# Substitutions in an antibody Fv designed against a KTSC domain-containing protein

The target is a KTSC domain-containing protein from Gammaproteobacteria.

Target sequence: MKPHSIDSSIFSLVRYDATSGLLELEYINGSSRRWLGVPVRVYHTFCRARDPDAFFRSCIDGHYTSLRGKLTF

Starting Fv, numbered sequentially along each chain: VH: QVQLVQSGAEVKKPGASVKVSCKASGYTSTPDIINWVRQATGQGLEWMGWIILNNGYKGYAQKFQGRVTMTRNTSISTAYMELSSLRSEDTAVYYCARLNTKSEEASFAYWGQGTTVTVSS VL: QSVLTQPPSVSAAPGQKVTISCSGSSSLMGRFGVSWYQQLPGTAPKLLIYDNNKRPSGIPDRFSGSKSGTSATLGITGLQTGDEADYYCGTTGNSINTLGVFGGGTKLTVL

Modelled complex:
């Protein structure tokens, strides 16, 4: 699974796995967080958002179970 | 209070399949992520995979890819683990466990009572 | 050949202190929190410690956890005969297919 770059002041890369709904966001400082069970529609909307930072805060953070650390896809 | 209640013991022949159920009860404000862990007699704990009850998203340990299927029935708050092509090495106690919502690390705060699966000729 | 290494057994007398170690690669131990589980004979595991050093409600403070570098430690003080059990460390693996990783377990005997 290839990382997708995103126009964000917080994140540098996005990774997503459709079977698990796993979303990984890499912060600009190099750290990462993961969310489980994120619907593919939410992922696509996030990737197309004009303001990804606002979408993250309102629609992702706090809405799904999160785990710290990078994954190997 | 959260409880996980599993189905009863099973005896199977090699090559058969087994399906273990795990019913979650009690109130919770977060999605139930049910993990499956097995333990052969006198051995350690072996993680098998996870499923989210509300929407069916899942992930399997690589060792069990192709042999394990995890499903759920949301209306009765029940997760299922089915293991096919059983071998004698699959003889174990199978546990379901709920992920701890107070941690961003995999840790398992609630466990079912376990289901003994015996595979013998 | 567990990816997390624990001693196979430890023992101590009632009232004493014991520690149980858990070590692994820097890719596991340097990235993720460590959990500890108690398994009494014939029962399911029970969470004792999560996120290196945090206790769930109902776990007495004589159980403690710490992590330094590639090693984590469970400490048990004031040992009781009821503490005789198997103890497992656990952490998160590095891939989507290894969400849970456990040590091989340590048998505690209270003499």
């Amino acid at each position: 699974m290839k990382p997708h770059s995103i126009d964000s002041s917080i994140f540098s890369l996005v990774r997503y796995d459709a079977t698990s709904g796993l979303l990984e966001l890499e912060y600009i400082n190099g750290s990462s967080r993961r969310w489980l069970g994120v619907p593919v529609r939410v992922y696509h909307t996030f990737c197309r958002a004009r303001d990804p930072d606002a979408f993250f805060r309102s629609c992702i953070d706090g809405h799904y179970t999160s785990l710290r650390g990078k994954l190997t896809f | 209070q959260v409880q996980l209640v599993q189905s009863g013991a099973e005896v199977k022949k090699p090559g058969a399949s087994v399906k273990v159920s795990c019913k979650a009860s009690g109130y919770t404000s977060t999605p139930d992520i049910i993990n499956w862990v097995r333990q052969a007699t006198g051995q350690g704990l072996e993680w098998m995979g996870w499923i989210i009850l509300n929407n069916g998203y899942k992930g399997y340990a690589q060792k069990f890819q192709g042999r394990v299927t995890m499903t759920r029935n949301t209306s009765i708050s029940t997760a299922y683990m089915e293991l096919s092509s059983l071998r004698s090495e699959d003889t174990a106690v199978y546990y379901c466990a709920r992920l701890n919502t107070k941690s961003e690390e995999a840790s398992f705060a609630y466990w079912g009572q376990g289901t003994t699966v015996t595979v013998s000729s | 050949q567990s990816v997390l290494t624990q001693p196979p057994s430890v023992s101590a007398a009632p009232g004493q202190k014991v520690t149980i170690s858990c070590s692994g690669s820097s890719s596991l131990m340097g990235r993720f929190g460590v959990s500890w589980y108690q398994q009494l004979p014939g029962t399911a595991p029970k969470l004792l410690i999560y996120d290196n050093n945090k206790r769930p409600s109902g776990i007495p403070d004589r159980f403690s956890g710490s992590k330094s570098g590639t090693s984590a430690t469970l400490g048990i003080t004031g040992l009781q005969t009821g503490d005789e059990a198997d103890y497992y460390c656990g952490t998160t693996g590095n891939s989507i297919n290894t969400l849970g990783v456990f040590g091989g377990g340590t048998k505690l005997t209270v003499l």

All structures and binding effects described here come from computation, not measurement.

## Round 1: Light L99Y

Light L99Y, in CDR-L3, is flagged for a predicted loss of affinity. Light Leu99 packs against target Leu67, whereas the tyrosine variant cannot be placed with confidence. The larger, hydroxyl-bearing ring may fit poorly where two leucines meet. Leucine stays.

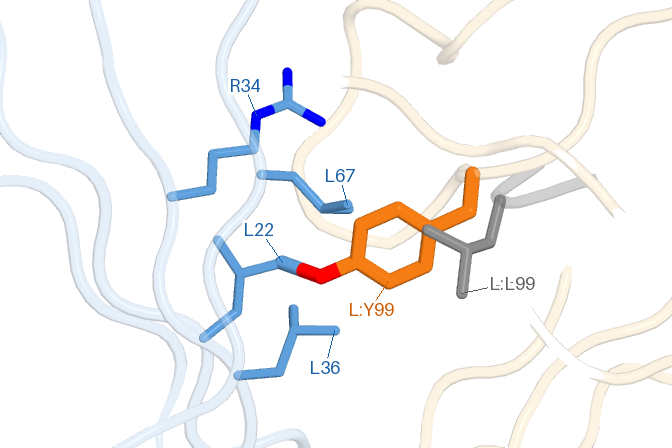
Light L99Y, with the old side chain in gray, the new one in orange, and target Leu22, Arg34, Leu36 and Leu67 in blue. Throughout, dashed lines are the polar contacts of just the one model drawn; a bond that most other predictions lack is treated as absent in the text.

## Round 2: Heavy W50S

With heavy W50S, in CDR-H2, the Fv is expected to bind far less tightly. The tryptophan lies against target Ser20 and Leu36, and serine yields no reliable model of the complex. A small polar group probably cannot replace the broad indole surface, so tryptophan is retained.

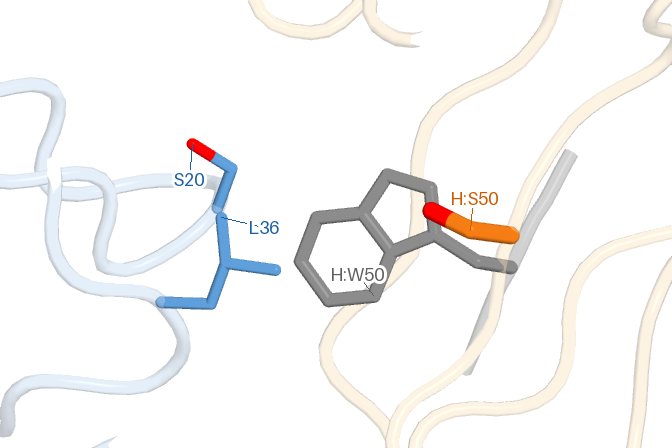
Heavy W50S beside target Ser20 and Leu36.

## Round 3: Heavy E105L

For heavy E105L, in CDR-H3, the computed verdict is a loss. Glutamate and leucine both merely graze target Leu67, so the contacts do not explain the difference. The substitution is dropped.

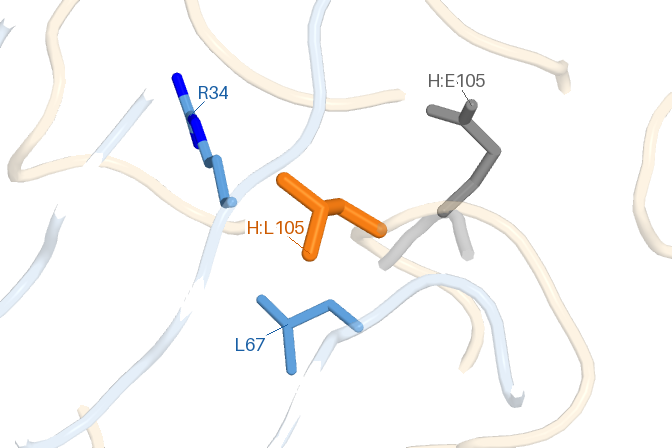
Heavy E105L near target Arg34 and Leu67, with the old binder laid onto the new pose.

## Round 4: Light S95M

When it comes to light S95M, in CDR-L3, predicted binding stays about where it was. Serine has no lasting contact with the target, while methionine makes a backbone hydrogen bond to target Arg34. An added bond need not bring a net benefit, and serine is kept.

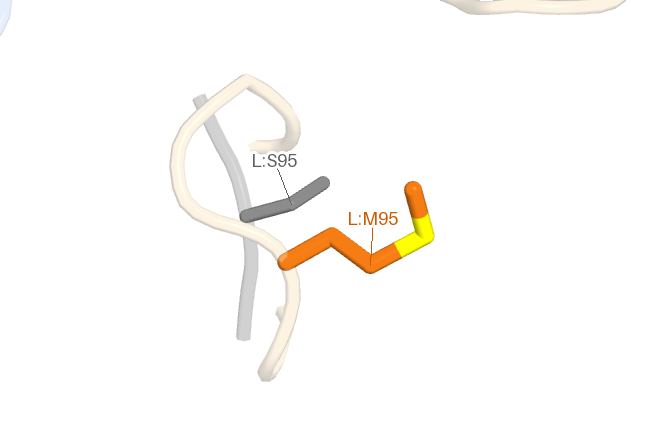
Light S95M, with the old binder laid onto the new pose and no target residue close enough to draw.

## Round 5: Heavy Y57S

Heavy Y57S, in CDR-H2, registers a predicted drop in affinity. Tyrosine rests on target Ser20, Gly21 and Gly37, but serine only brushes target Ser20 and Gly37. Glycines leave their backbone accessible to a flat ring, and serine is probably too short to cover it. Tyrosine remains.

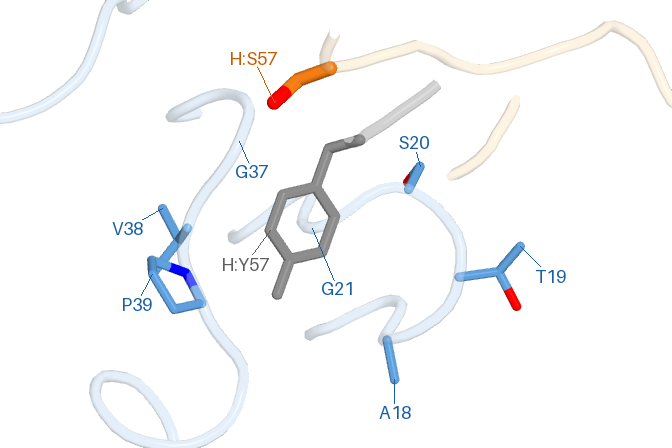
Heavy Y57S among target residues including Ser20, Gly21 and Gly37.

## Round 6: Heavy L99S

With heavy L99S, in CDR-H3, the Fv is expected to hold the target less firmly. Heavy Leu99 makes only glancing contact with target Thr65, and the placement of the serine variant is uncertain. So light a contact hardly explains the loss, although leucine might support the shape of its own loop. The substitution is discarded.

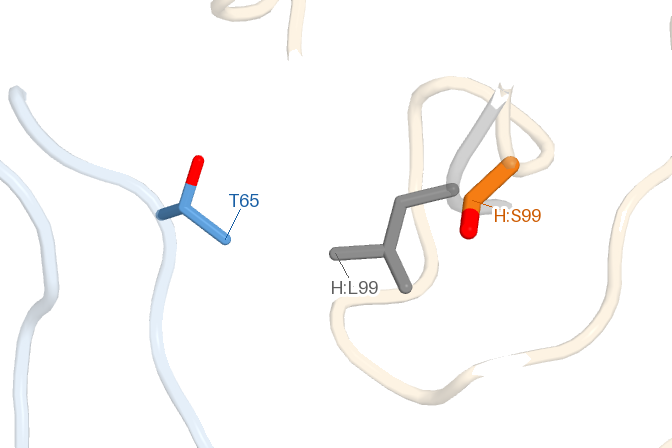
Heavy L99S beside target Thr65.

## Round 7: Heavy I33F

The computed verdict on heavy I33F, in CDR-H1, is a loss. Both residues pack against target Leu36 and Thr65, so the partners alone give no explanation. The patch may accommodate a compact, branched side chain better than a rigid ring. Isoleucine stays.

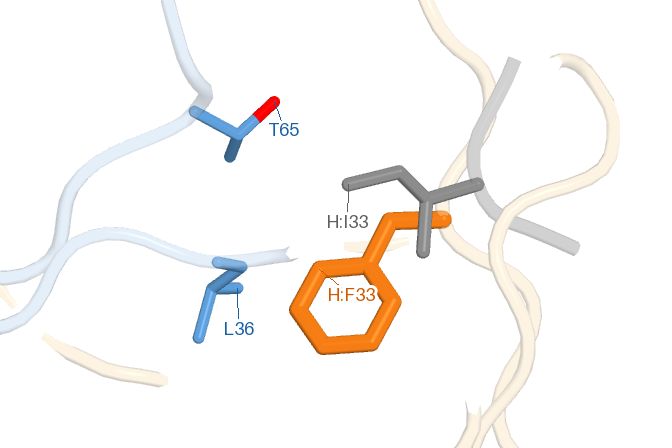
Heavy I33F beside target Leu36 and Thr65.

## Round 8: Light I96M

As for light I96M, in CDR-L3, modelled binding is essentially unchanged. Isoleucine touches target Leu22, and methionine also reaches target Met1, Arg15, Tyr16 and Glu24. The cost of ordering a flexible side chain may offset this wider reach. Isoleucine is retained.

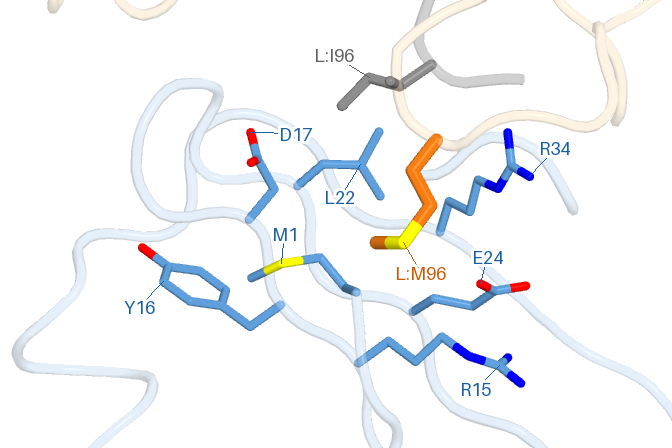
Light I96M among target residues including Met1, Arg15, Tyr16, Leu22 and Glu24.

## Round 9: Heavy Y57H

Heavy Y57H is flagged for lower predicted affinity. Tyrosine covers target Ser20, Gly21 and Gly37, whereas histidine gives no dependable binding geometry. Its smaller, more polar ring may be a poorer cover for these target loops. The starting Fv is still the best design so far.

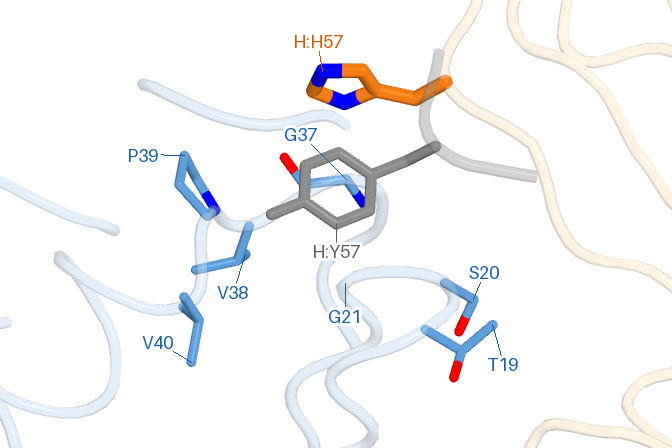
Heavy Y57H near target residues including Ser20, Gly21, Gly37 and Val40.

## Round 10: Light R31Q

With light R31Q, in CDR-L1, the Fv is expected to bind more tightly. Arginine scarcely meets target Lys70, while glutamine hydrogen-bonds to that residue's backbone. Elsewhere, heavy Glu105 gains a salt bridge to target Arg68. A neutral amide plausibly suits this basic stretch better than another positive charge. The variant becomes the best design so far.

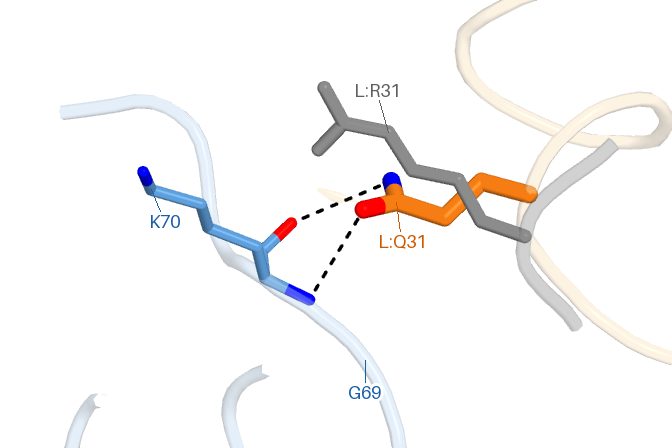
Light R31Q beside target Gly69 and Lys70.

## Round 11: Heavy W50A

For heavy W50A, the calculation returns a large loss. In the best design so far, the tryptophan packs against target Ser20; with alanine, the complex cannot be modelled confidently. Since alanine and serine both fare badly, the likely cause is the missing bulk of the indole rather than serine's polarity. Tryptophan stays.

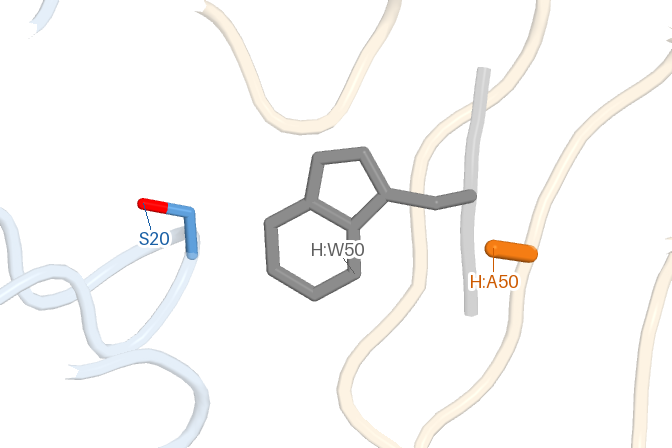
Heavy W50A beside target Ser20.

## Round 12: Light G100V

In the case of light G100V, in CDR-L3, predicted binding improves. Neither residue has a steady contact with the target. However, heavy Trp50 regains its packing against target Leu36, light Leu99 again meets target Leu67, and light Gln31 adds a backbone hydrogen bond to target Arg68. Light Asn97 loses a hydrogen bond to target Ser20.

Valine restricts the backbone more than glycine does, so it may act by settling the loop and its neighbours. The substitution is carried forward with light R31Q.

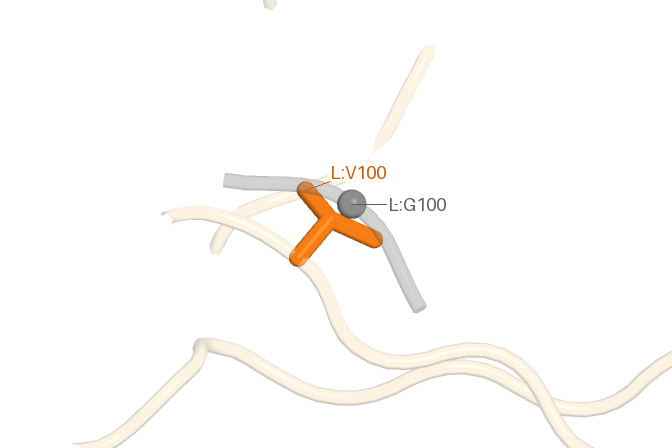
Light G100V, with no target residue near enough to draw.

## Round 13: Heavy A106N

Heavy A106N, in CDR-H3, registers a large predicted loss of affinity. Alanine sits against target Leu67, but asparagine keeps no stable target contact. Heavy Ile33 parts from target Leu36, heavy Tyr57 parts from target Thr19, and heavy Asn55 loses its hydrogen bond to the backbone of target Gly37.

New packing of heavy Thr101 on target Thr65, and of light Ile96 on target Leu22, does not compensate. A larger, polar group probably fits badly against the target leucine and shifts the interface. Alanine is kept.

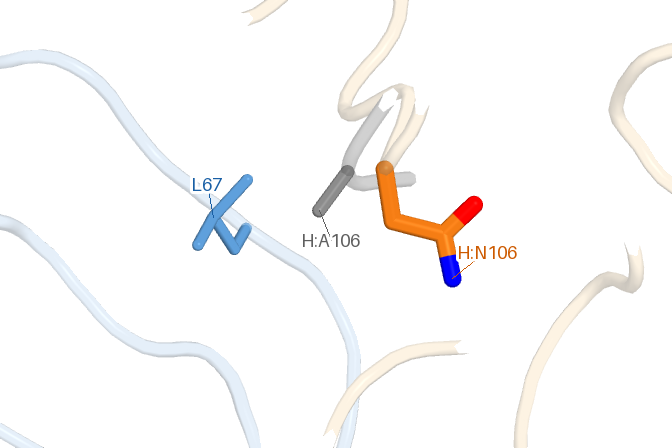
Heavy A106N beside target Leu67.

## Round 14: Heavy Y57F

With heavy Y57F, the Fv is expected to bind much as before. Phenylalanine preserves the packing against target Ser20, Gly21, Gly37 and Pro39, and exchanges target Thr19 for Val38. The tyrosine's hydrogen bond to the backbone of target Val40 disappears, as does that of heavy Asn55 to target Gly37. Taken with the serine and histidine results, this suggests that the six-membered ring matters more than its hydroxyl. Tyrosine remains.

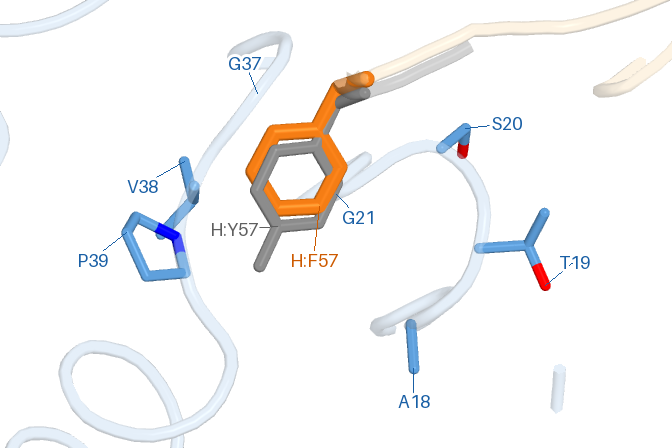
Heavy Y57F among target residues including Ser20, Gly21, Gly37, Val38 and Pro39.

## Round 15: Light N97Y

The computed verdict on light N97Y, in CDR-L3, is a gain. Neither asparagine nor tyrosine contacts the target consistently, but neighbouring light Ile96 now packs against target Met1. The ring may reposition the loop, though the contacts do not establish how. The substitution is adopted.

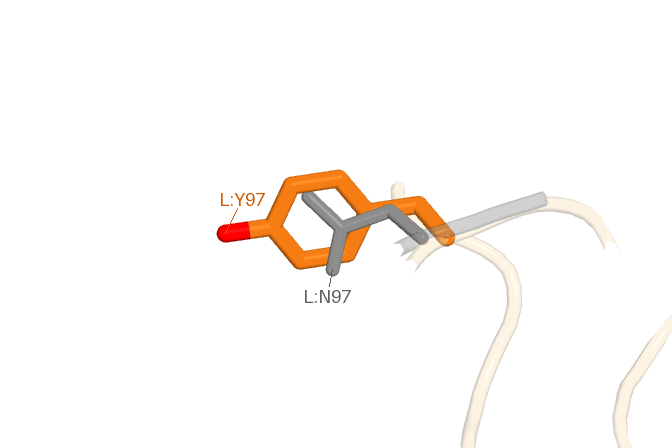
Light N97Y, with no target residue close enough to show.

## The final design

The best design overall combines light R31Q, G100V and N97Y with an unchanged heavy chain. It is predicted to bind far better than the starting Fv, and its interface is modelled with confidence.

Final sequence: VH: QVQLVQSGAEVKKPGASVKVSCKASGYTSTPDIINWVRQATGQGLEWMGWIILNNGYKGYAQKFQGRVTMTRNTSISTAYMELSSLRSEDTAVYYCARLNTKSEEASFAYWGQGTTVTVSS VL: QSVLTQPPSVSAAPGQKVTISCSGSSSLMGQFGVSWYQQLPGTAPKLLIYDNNKRPSGIPDRFSGSKSGTSATLGITGLQTGDEADYYCGTTGNSIYTLVVFGGGTKLTVL

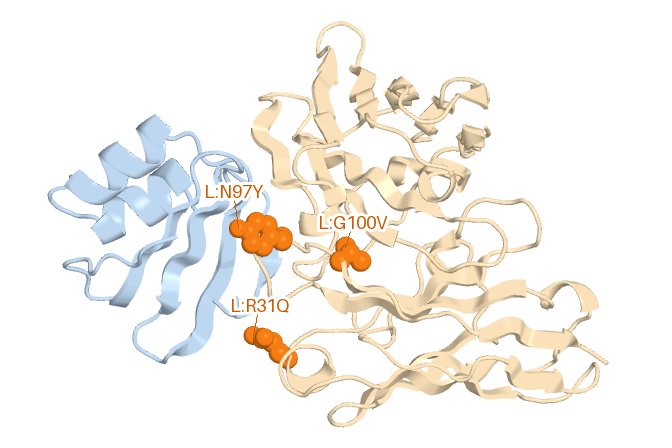
The final complex, with the target in pale blue, the binder in pale orange and the side chains that differ from the start as orange spheres.

## What this target wants from a binder

The predictions favor hydrophobic and aromatic cover around target Leu36 and the nearby loops. That means a large ring at heavy Trp50, a compact branched side chain at heavy Ile33, and tyrosine or phenylalanine at heavy position 57, with heavy Ile52 adding further packing. Near target Leu67, they favor the aliphatic side chains of light Leu99 and the small heavy Ala106.

The target's basic residues appear to suit acidic or neutral polar partners. Heavy Glu104, which was never varied, forms a salt bridge with target Arg33, heavy Glu105 pairs with target Arg68, and light Gln31 bonds to the backbone of target Lys70. In CDR-L3, light Gly93 and Asn94 hydrogen-bond to target Arg34 and Thr72 respectively, while light Tyr97 and Val100 seem to help indirectly.

The predictions disfavor small residues at heavy positions 50, 57 and 99, histidine at heavy 57, phenylalanine at heavy 33 and leucine at heavy 105. They also argue against larger, more polar side chains beside target Leu67, and against arginine next to target Lys70.